Side-chain changes in a minibinder against a Planctomycetia protein

The target is a carboxypeptidase regulatory-like domain-containing protein from Planctomycetia, possibly one domain of it: MSYSILKNIQFLSVALFCFMLTGCGGSSGPPLGNVSGTVTLDGKPLEDATVTFYPGEGRSAIGTTDASGNYTLQFNQDRAGAPIGENIVSITTKREPYHDESNTGNDIEGRKEVVPLRYHAKSELKADVKSGSNTFNFDLESGGPTELDSKTSTEQF

The starting binder has 66 residues: SPPPPGVLFLPDDEYDRFKRMMEMYRRYGGVDPEEERRFRRLMRKYAPRDPSARRLYEQYQELLRQ

Here is the predicted structure of the unmutated complex.
Amino acid sequence: MSYSILKNIQFLSVALFCFMLTGCGGSSGPPLGNVSGTVTLDGKPLEDATVTFYPGEGRSAIGTTDASGNYTLQFNQDRAGAPIGENIVSITTKREPYHDESNTGNDIEGRKEVVPLRYHAKSELKADVKSGSNTFNFDLESGGPTELDSKTSTEQF
Amino acid sequence: SPPPPGVLFLPDDEYDRFKRMMEMYRRYGGVDPEEERRFRRLMRKYAPRDPSARRLYEQYQELLRQ
Repeated sequence: MSYSILKNIQFLSVALFCFMLTGCGGSSGPPLGNVSGTVTLDGKPLEDATVTFYPGEGRSAIGTTDASGNYTLQFNQDRAGAPIGENIVSITTKREPYHDESNTGNDIEGRKEVVPLRYHAKSELKADVKSGSNTFNFDLESGGPTELDSKTSTEQF
Repeated sequence: SPPPPGVLFLPDDEYDRFKRMMEMYRRYGGVDPEEERRFRRLMRKYAPRDPSARRLYEQYQELLRQ
């Protein structure tokens, strides 16, 4: 009786130890899938829009559309992609003015929000990210409010 | 690889530090005032240009309203 229990405990310890050894080589941060795609508004490429993939928890992934409406996602300074699993997608054009540190002498002007609220603060867009390469295209339609009113907005910096 | 145009990533260690600060607030009802001042300073720099940082600050603001 007691020897069988000891053997089971010993096997559990070895299994846990082996599990920890196999797991110690994991990457920093969540597993990611590569993401690219296009954004249009009323059938036209939406240039210079911020595309954000929000996982249920943790850091989001971010991209900016080019003149053809193409984007790719970056998770942080070092890693491309978005967290594997379901993400809520936010697409915005609003931007505060800033100085472009890569080139001296030019300030970048701010931009107004033209994307309806249902695609960012109250987003209805979802994307289920898999390992490897993913493509998500967002064909947006104008109409409806583009921003929250001042009484429902969170504090801005 | 370079960040997307107009993006300035809040470093991951700072992101994790602020997540822990909010957990301390939920458990104990307050945070170190020096830590909160540091958090607000960093958010002025990063929240306009990092949606993850902006969302983190919005979550903190919501927490304070409770």

The site spans strands of the target, including Y54 and I62 to T64, and loops that carry R59, S60, Q74 to Q77, Y98 and T154 to F157. The binder meets it with an N-terminal loop, three helices and the loop before helix 3. All structures and outcomes here come from computational prediction, and none is measured in an assay. Changes are always in the binder, and each variant is made from and compared with the running best, initially the starting design.

(1) V7A/K19R alters V7, which lies against target I62 from the N-terminal loop, and K19, a helix 1 residue with no steady target contact. The variant is predicted to bind worse, and no reliable pose emerges. Alanine probably covers the hydrophobic I62 less well than valine, although the two changes are not separated.

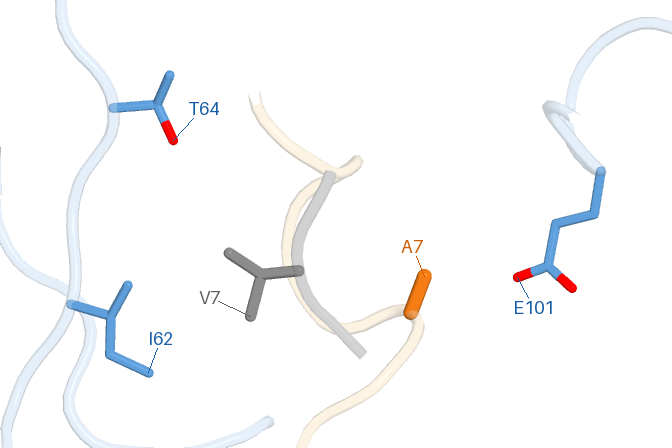
V7A is shown on the earlier design's pose near target I62, T64 and E101, with the old side chain gray, the new one orange and target residues blue. In every panel, a dashed line is a polar contact in that particular model; the discussion ignores those that don't recur across predictions.

(2) F9M replaces a ring in the same loop that rests on target I62 and Q74 to Q77. Predicted binding is worse, and the binder cannot be placed with confidence. Methionine is also hydrophobic, so the loss suggests that this patch needs the broad, rigid face of a ring.

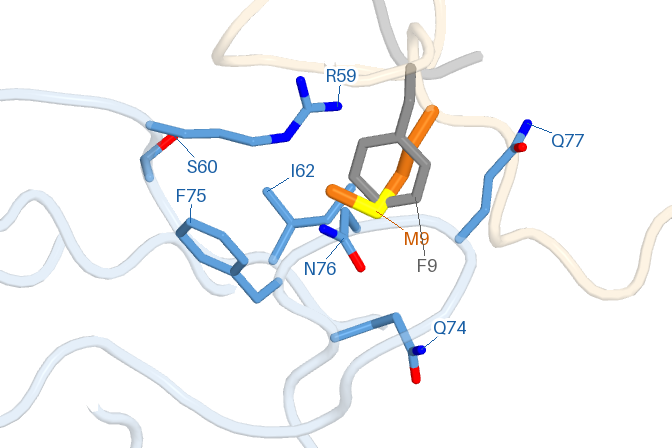
F9M is shown with target R59, S60, I62 and Q74 to Q77.

(3) In G6A/L8E/K45L/S52A, loop residue G6 starts with a backbone hydrogen bond to target Y98, while S52 in helix 3 touches target R59 and hydrogen-bonds to target S60. L8 and K45 have no steady contacts. This combination is predicted to bind far worse and has no dependable pose. Losing the serine hydroxyl is one plausible cause, but any of the four changes may contribute.

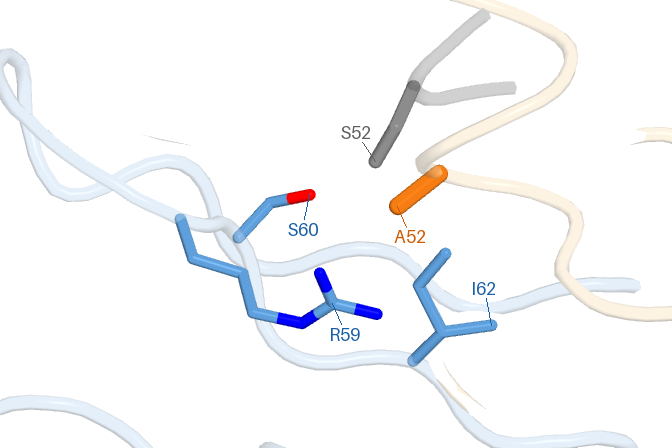
S52A is shown with target R59, S60 and I62.

(4) P3A/D50F changes P3, which only grazes target Q77, and D50, which forms a salt bridge with target R59 from the loop before helix 3. The prediction is for far worse binding, with the pose left uncertain. The likelier cause is that a bulky ring displaces a charge partner of R59 and no new acid takes its place.

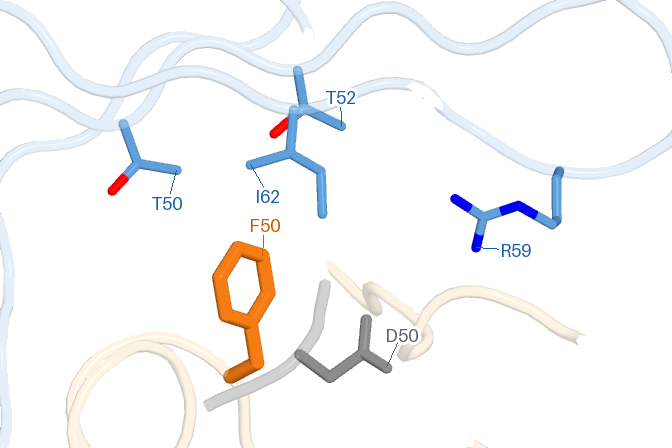
D50F is shown with target T50, T52, R59 and I62.

(5) P4N/D13E replaces P4, a loop residue lying on target G63, and D13 in helix 1, which makes no steady contact. The variant is predicted to bind better and becomes the running best. N4 stays against G63 and adds hydrogen bonds to target Q74 and to the backbone and side chain of target T64. Unlike proline, asparagine can donate hydrogen bonds to this polar strand. E13 remains out of contact, so N4 is the likelier source of the gain.

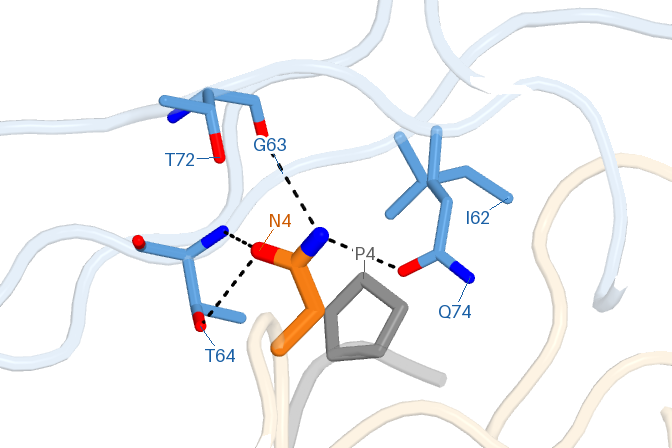
P4N is shown with target I62, G63, T64, T72 and Q74.

(6) S52E/Q61V acts on helix 3, where S52 touches target R59 and hydrogen-bonds to target S60, and Q61 has no steady contact in the running best. Predicted binding is about the same, and the pair is not kept. The pose shifts, and E52 hydrogen-bonds to S60 without forming a salt bridge to R59. Binder D50, already paired with that arginine, may leave little opportunity for another acid.

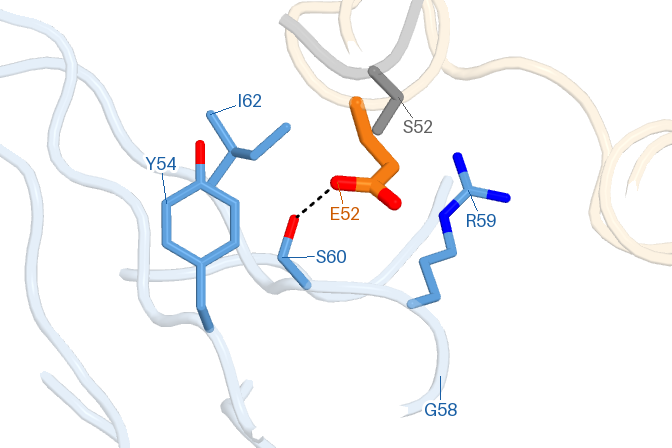
S52E is shown with target Y54, G58, R59, S60 and I62.

(7) D50N/S52E/Y57W/Q61V repeats that pair and also changes D50, the partner of target R59, and Y57, which rests on target F157 from helix 3. The result is predicted to bind far better, and all four changes enter the running best. E52 now forms a salt bridge with R59 and hydrogen-bonds to both backbone and side chain of target S60, while N50 only brushes target I62. The larger ring of W57 covers target Q156 as well as F157. Binder P51 gains contact with target T50, though binder D12 leaves target N76 and binder Y15 loses a hydrogen bond to the R59 backbone. Comparison with variant 6 points to D50N, Y57W or both, and neutralizing position 50 may free R59 for E52.

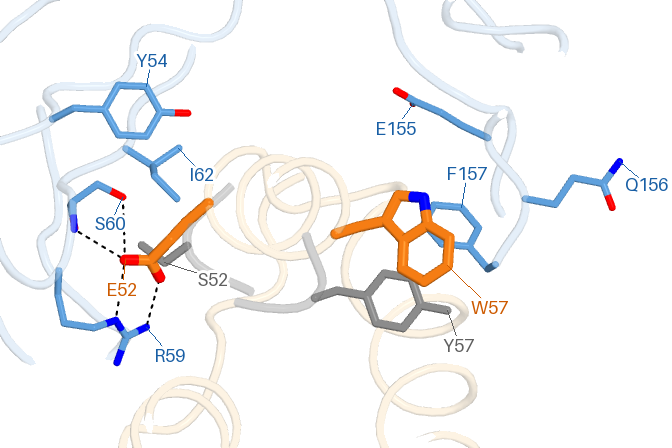
S52E and Y57W are shown with target Y54, R59, S60, I62 and E155 to F157.

(8) P5F puts an aromatic ring at a loop position that now lacks steady target contact. It is predicted to bind worse. F5 reaches target D100 and binder R54 meets target F157, but the neighboring binder N4 loses hydrogen bonds to target T64 and Q74. Proline may help by holding the loop in a shape that positions N4.

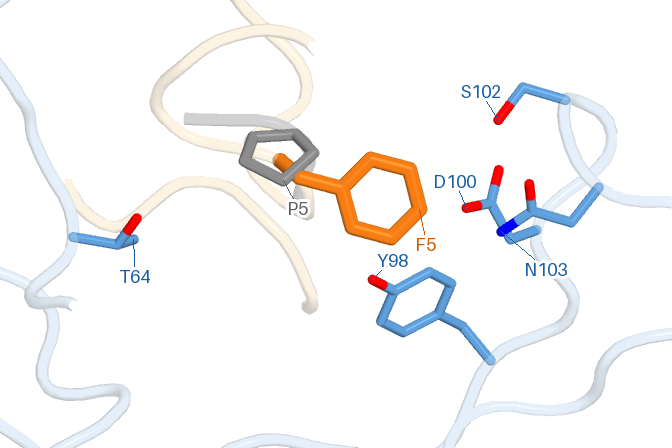
P5F is shown with target T64, Y98, D100, S102 and N103.

(9) G6A/D12N/Y15L/E58W includes two helix 1 residues: D12 forms a salt bridge with target R59, and Y15 lies against R59 while hydrogen-bonding to the target G58 backbone. G6 now only skims target Y98, and E58 in helix 3 has no steady contact. Far worse binding is predicted, and no credible pose is found. Removing both a charge and a ring from around R59 is a reasonable explanation, though G6A also appears in variant 3 and may share the blame.

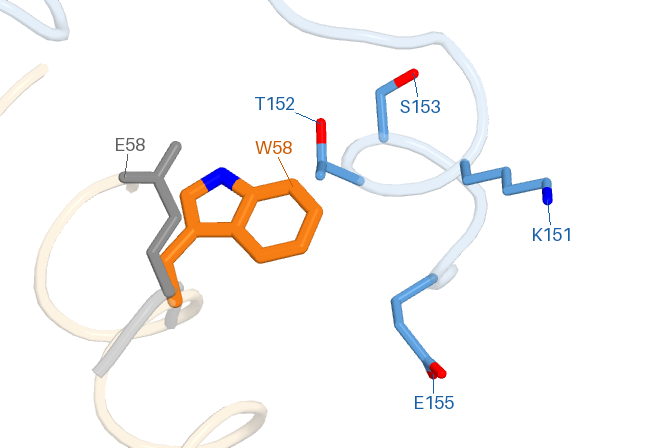
E58W is shown with target K151, T152, S153 and E155.

(10) P51F/R65L changes both ends of helix 3. P51 sits on target T50, T52 and I62, and R65 lightly touches target T154 and E155. The pair is predicted to bind far worse. F51 lies instead against target T52, Y54 and T92, L65 makes no steady contact, and binder F9 leaves I62. The ring may be too large to sit where proline does on the strands, although R65L is not excluded.

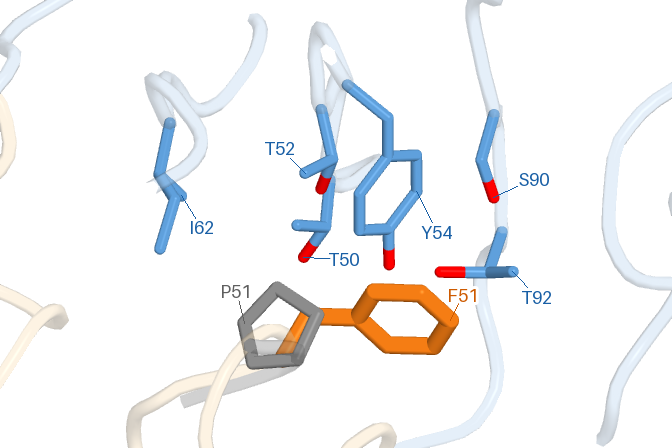
P51F is shown with target T50, T52, Y54, I62, S90 and T92.

(11) P51S changes only the proline on target T50, T52 and I62. Binding is predicted to be better, and serine is carried forward. S51 hydrogen-bonds to T52, and binder P48 gains contact with target Y98. A small hydroxyl side chain appears to suit this threonine-bearing surface. Binder F9 leaves I62 here too, so that loss is unlikely to explain variant 10.

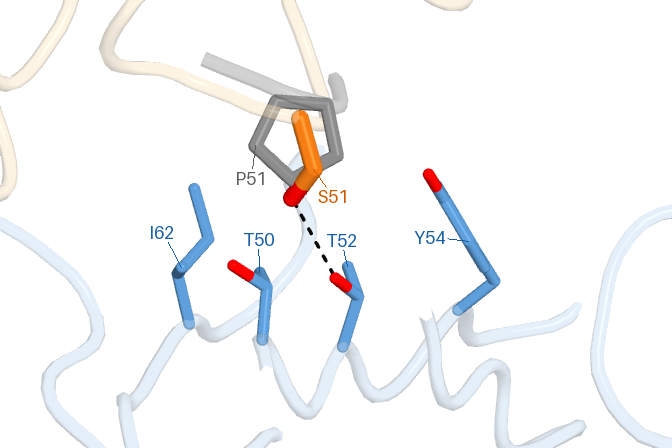
P51S is shown with target T50, T52, Y54 and I62.

(12) R55M replaces a helix 3 arginine that leans on target Y54. The change leaves predicted binding about level, and R55 stays. M55 also rests on Y54, suggesting that a long side chain matters more here than its charge. Binder W57 loses a hydrogen bond to the target E155 backbone at no evident cost.

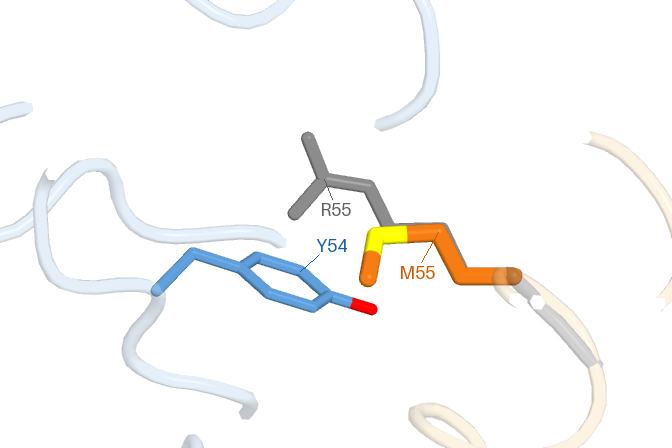
R55M is shown with target Y54.

(13) R49F alters the loop before helix 3, where R49 lies along target Y98 and forms a salt bridge with target D100. This single change is predicted to bind far worse. F49 keeps Y98 and reaches target I108, but cannot pair with D100. In the N-terminal loop, binder P3 leaves target Q74 and binder N4 loses its hydrogen bonds to target T64. Extra hydrophobic contact apparently does not make up for the lost polar interactions.

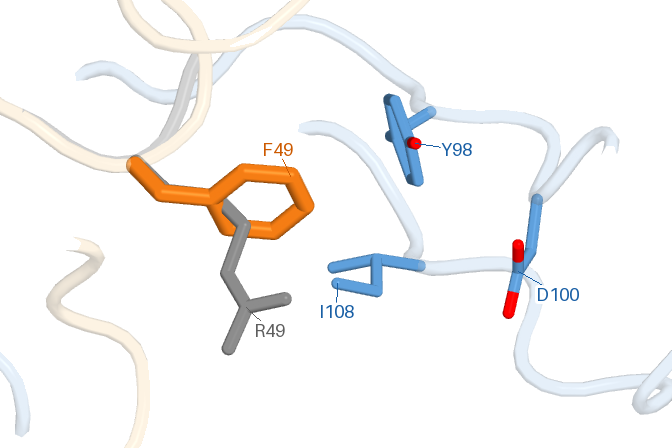
R49F is shown with target Y98, D100 and I108.

(14) N4P/E52S restores two starting residues. N4 touches target G63 and hydrogen-bonds to target T64, T72 and Q74, while E52 engages target R59 and S60. With both reverted, the binder is predicted to bind far worse and has no well-defined pose. Polar anchors at two separate parts of the site are weakened together, and their shares of the loss are unresolved.

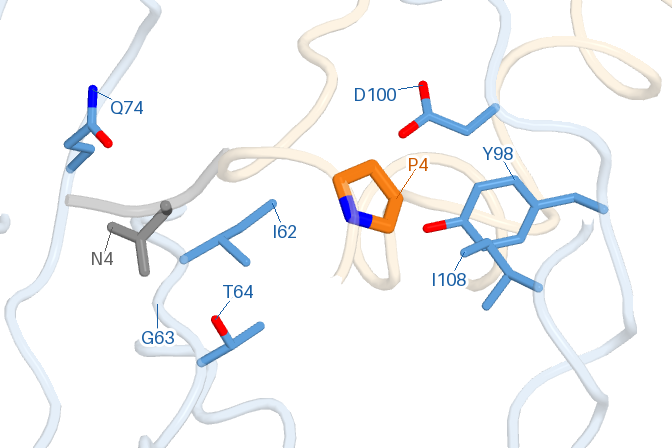
N4P is shown on the earlier design's pose with target I62, G63, T64, Q74, Y98, D100 and I108.

(15) F9Y/R65E changes F9, which covers target Q74 to Q77, and R65, now hydrogen-bonded to the target K151 backbone. Predicted binding is essentially unchanged, so neither change is retained. Y9 keeps most of the ring's contacts and hydrogen-bonds to the target I62 backbone, while E65 just reaches target S153. Binder N4, P48 and W57 give up interactions with target Q74, Y98 and E155, respectively, which may offset the new bond. Together with variant 2, this supports an aromatic ring at position 9.

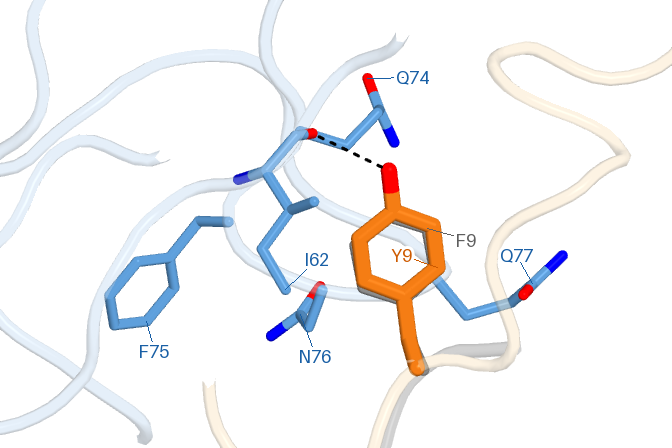
F9Y is shown with target I62 and Q74 to Q77.

(16) E52S alone removes the glutamate that pairs with target R59 and hydrogen-bonds to target S60. The variant is predicted to bind far worse. S52 keeps a hydrogen bond to the S60 side chain but loses the S60 backbone and R59, and a restored bond from binder D12 to target N76 does not compensate. The contrast with variant 6 suggests that the value of E52 depends on its setting: with position 50 neutral, serine leaves R59 without an acid on this side.

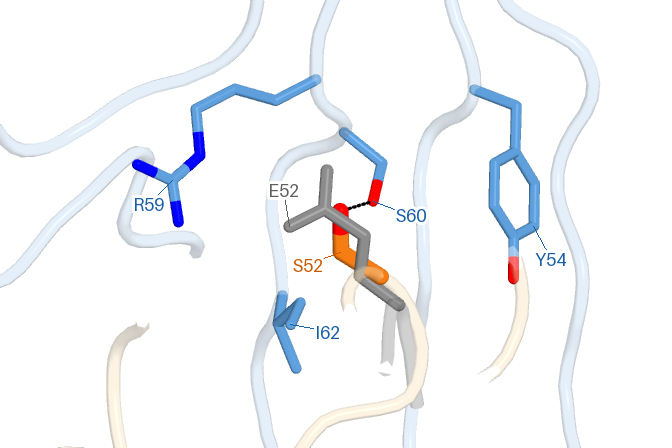
E52S is shown with target Y54, R59, S60 and I62.

(17) R49I/E52D changes R49, the partner of target Y98 and D100, and shortens E52, the partner of target R59 and S60. Predicted binding is far worse, with no trustworthy pose. Isoleucine cannot pair with D100, which echoes variant 13 and could suffice to explain the loss. Aspartate may also fall short of R59, but its own effect is unknown.

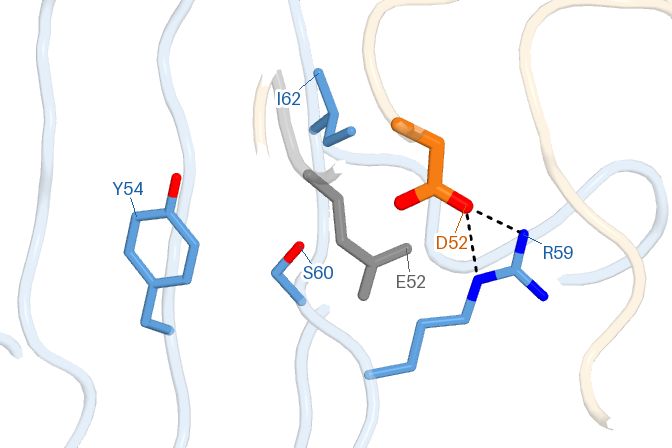
E52D is shown with target Y54, R59, S60 and I62.

(18) Y15N/W57Q replaces two aromatic residues. Y15 lies against target R59, and W57 covers target E155 to F157 while hydrogen-bonding to the E155 backbone. This pair is predicted to bind far worse, and its placement is uncertain. Smaller amides probably cannot reproduce the broad packing of the rings, though either change could dominate.

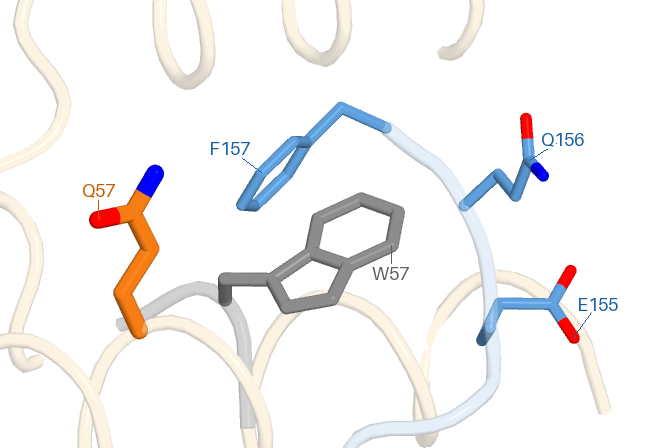
W57Q is shown on the earlier design's pose with target E155, Q156 and F157.

The overall best is variant 11, which carries P4N/D13E/D50N/P51S/S52E/Y57W/Q61V. It has a confidently modelled interface and is predicted to bind far better than the start.

Its sequence is: SPPNPGVLFLPDEEYDRFKRMMEMYRRYGGVDPEEERRFRRLMRKYAPRNSEARRLWEQYVELLRQ

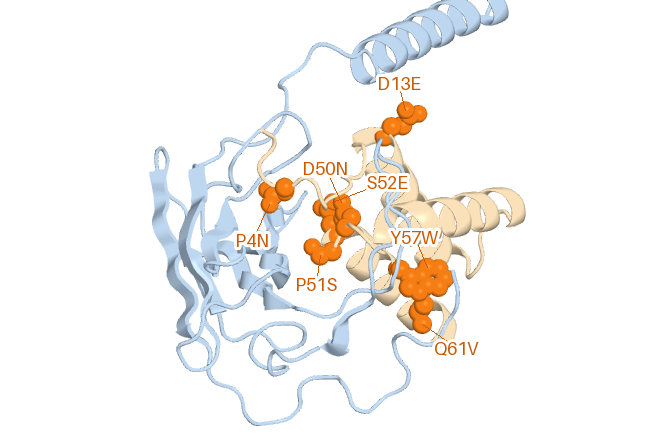
The final complex is shown with the target pale blue, the binder pale orange and the side chains that differ from the start as orange spheres.

For this target, the predictions favor surrounding target R59 with binder D12, Y15 and E52, with the glutamate also bonding to target S60 and a neutral asparagine at binder position 50. They favor arginine at 49 for target Y98 and D100, asparagine at 4 for the strand around target T64, and a small hydroxyl side chain at 51 for target T52. Packing comes from binder V7 on target I62, an aromatic ring at 9 on target Q74 to Q77, and tryptophan at 57 on target E155 to F157, with binder R40, M43, R44 and A47 also gathered around F157. Binder positions 55 and 65 appear more tolerant.

The predictions most clearly disfavor phenylalanine at binder positions 5 and 49, methionine at 9, and serine at 52 once position 50 is neutral. Combined changes also argue, less directly, against bulky rings at 50 or 51, a smaller residue at 7, and loss of the rings at 15 and 57.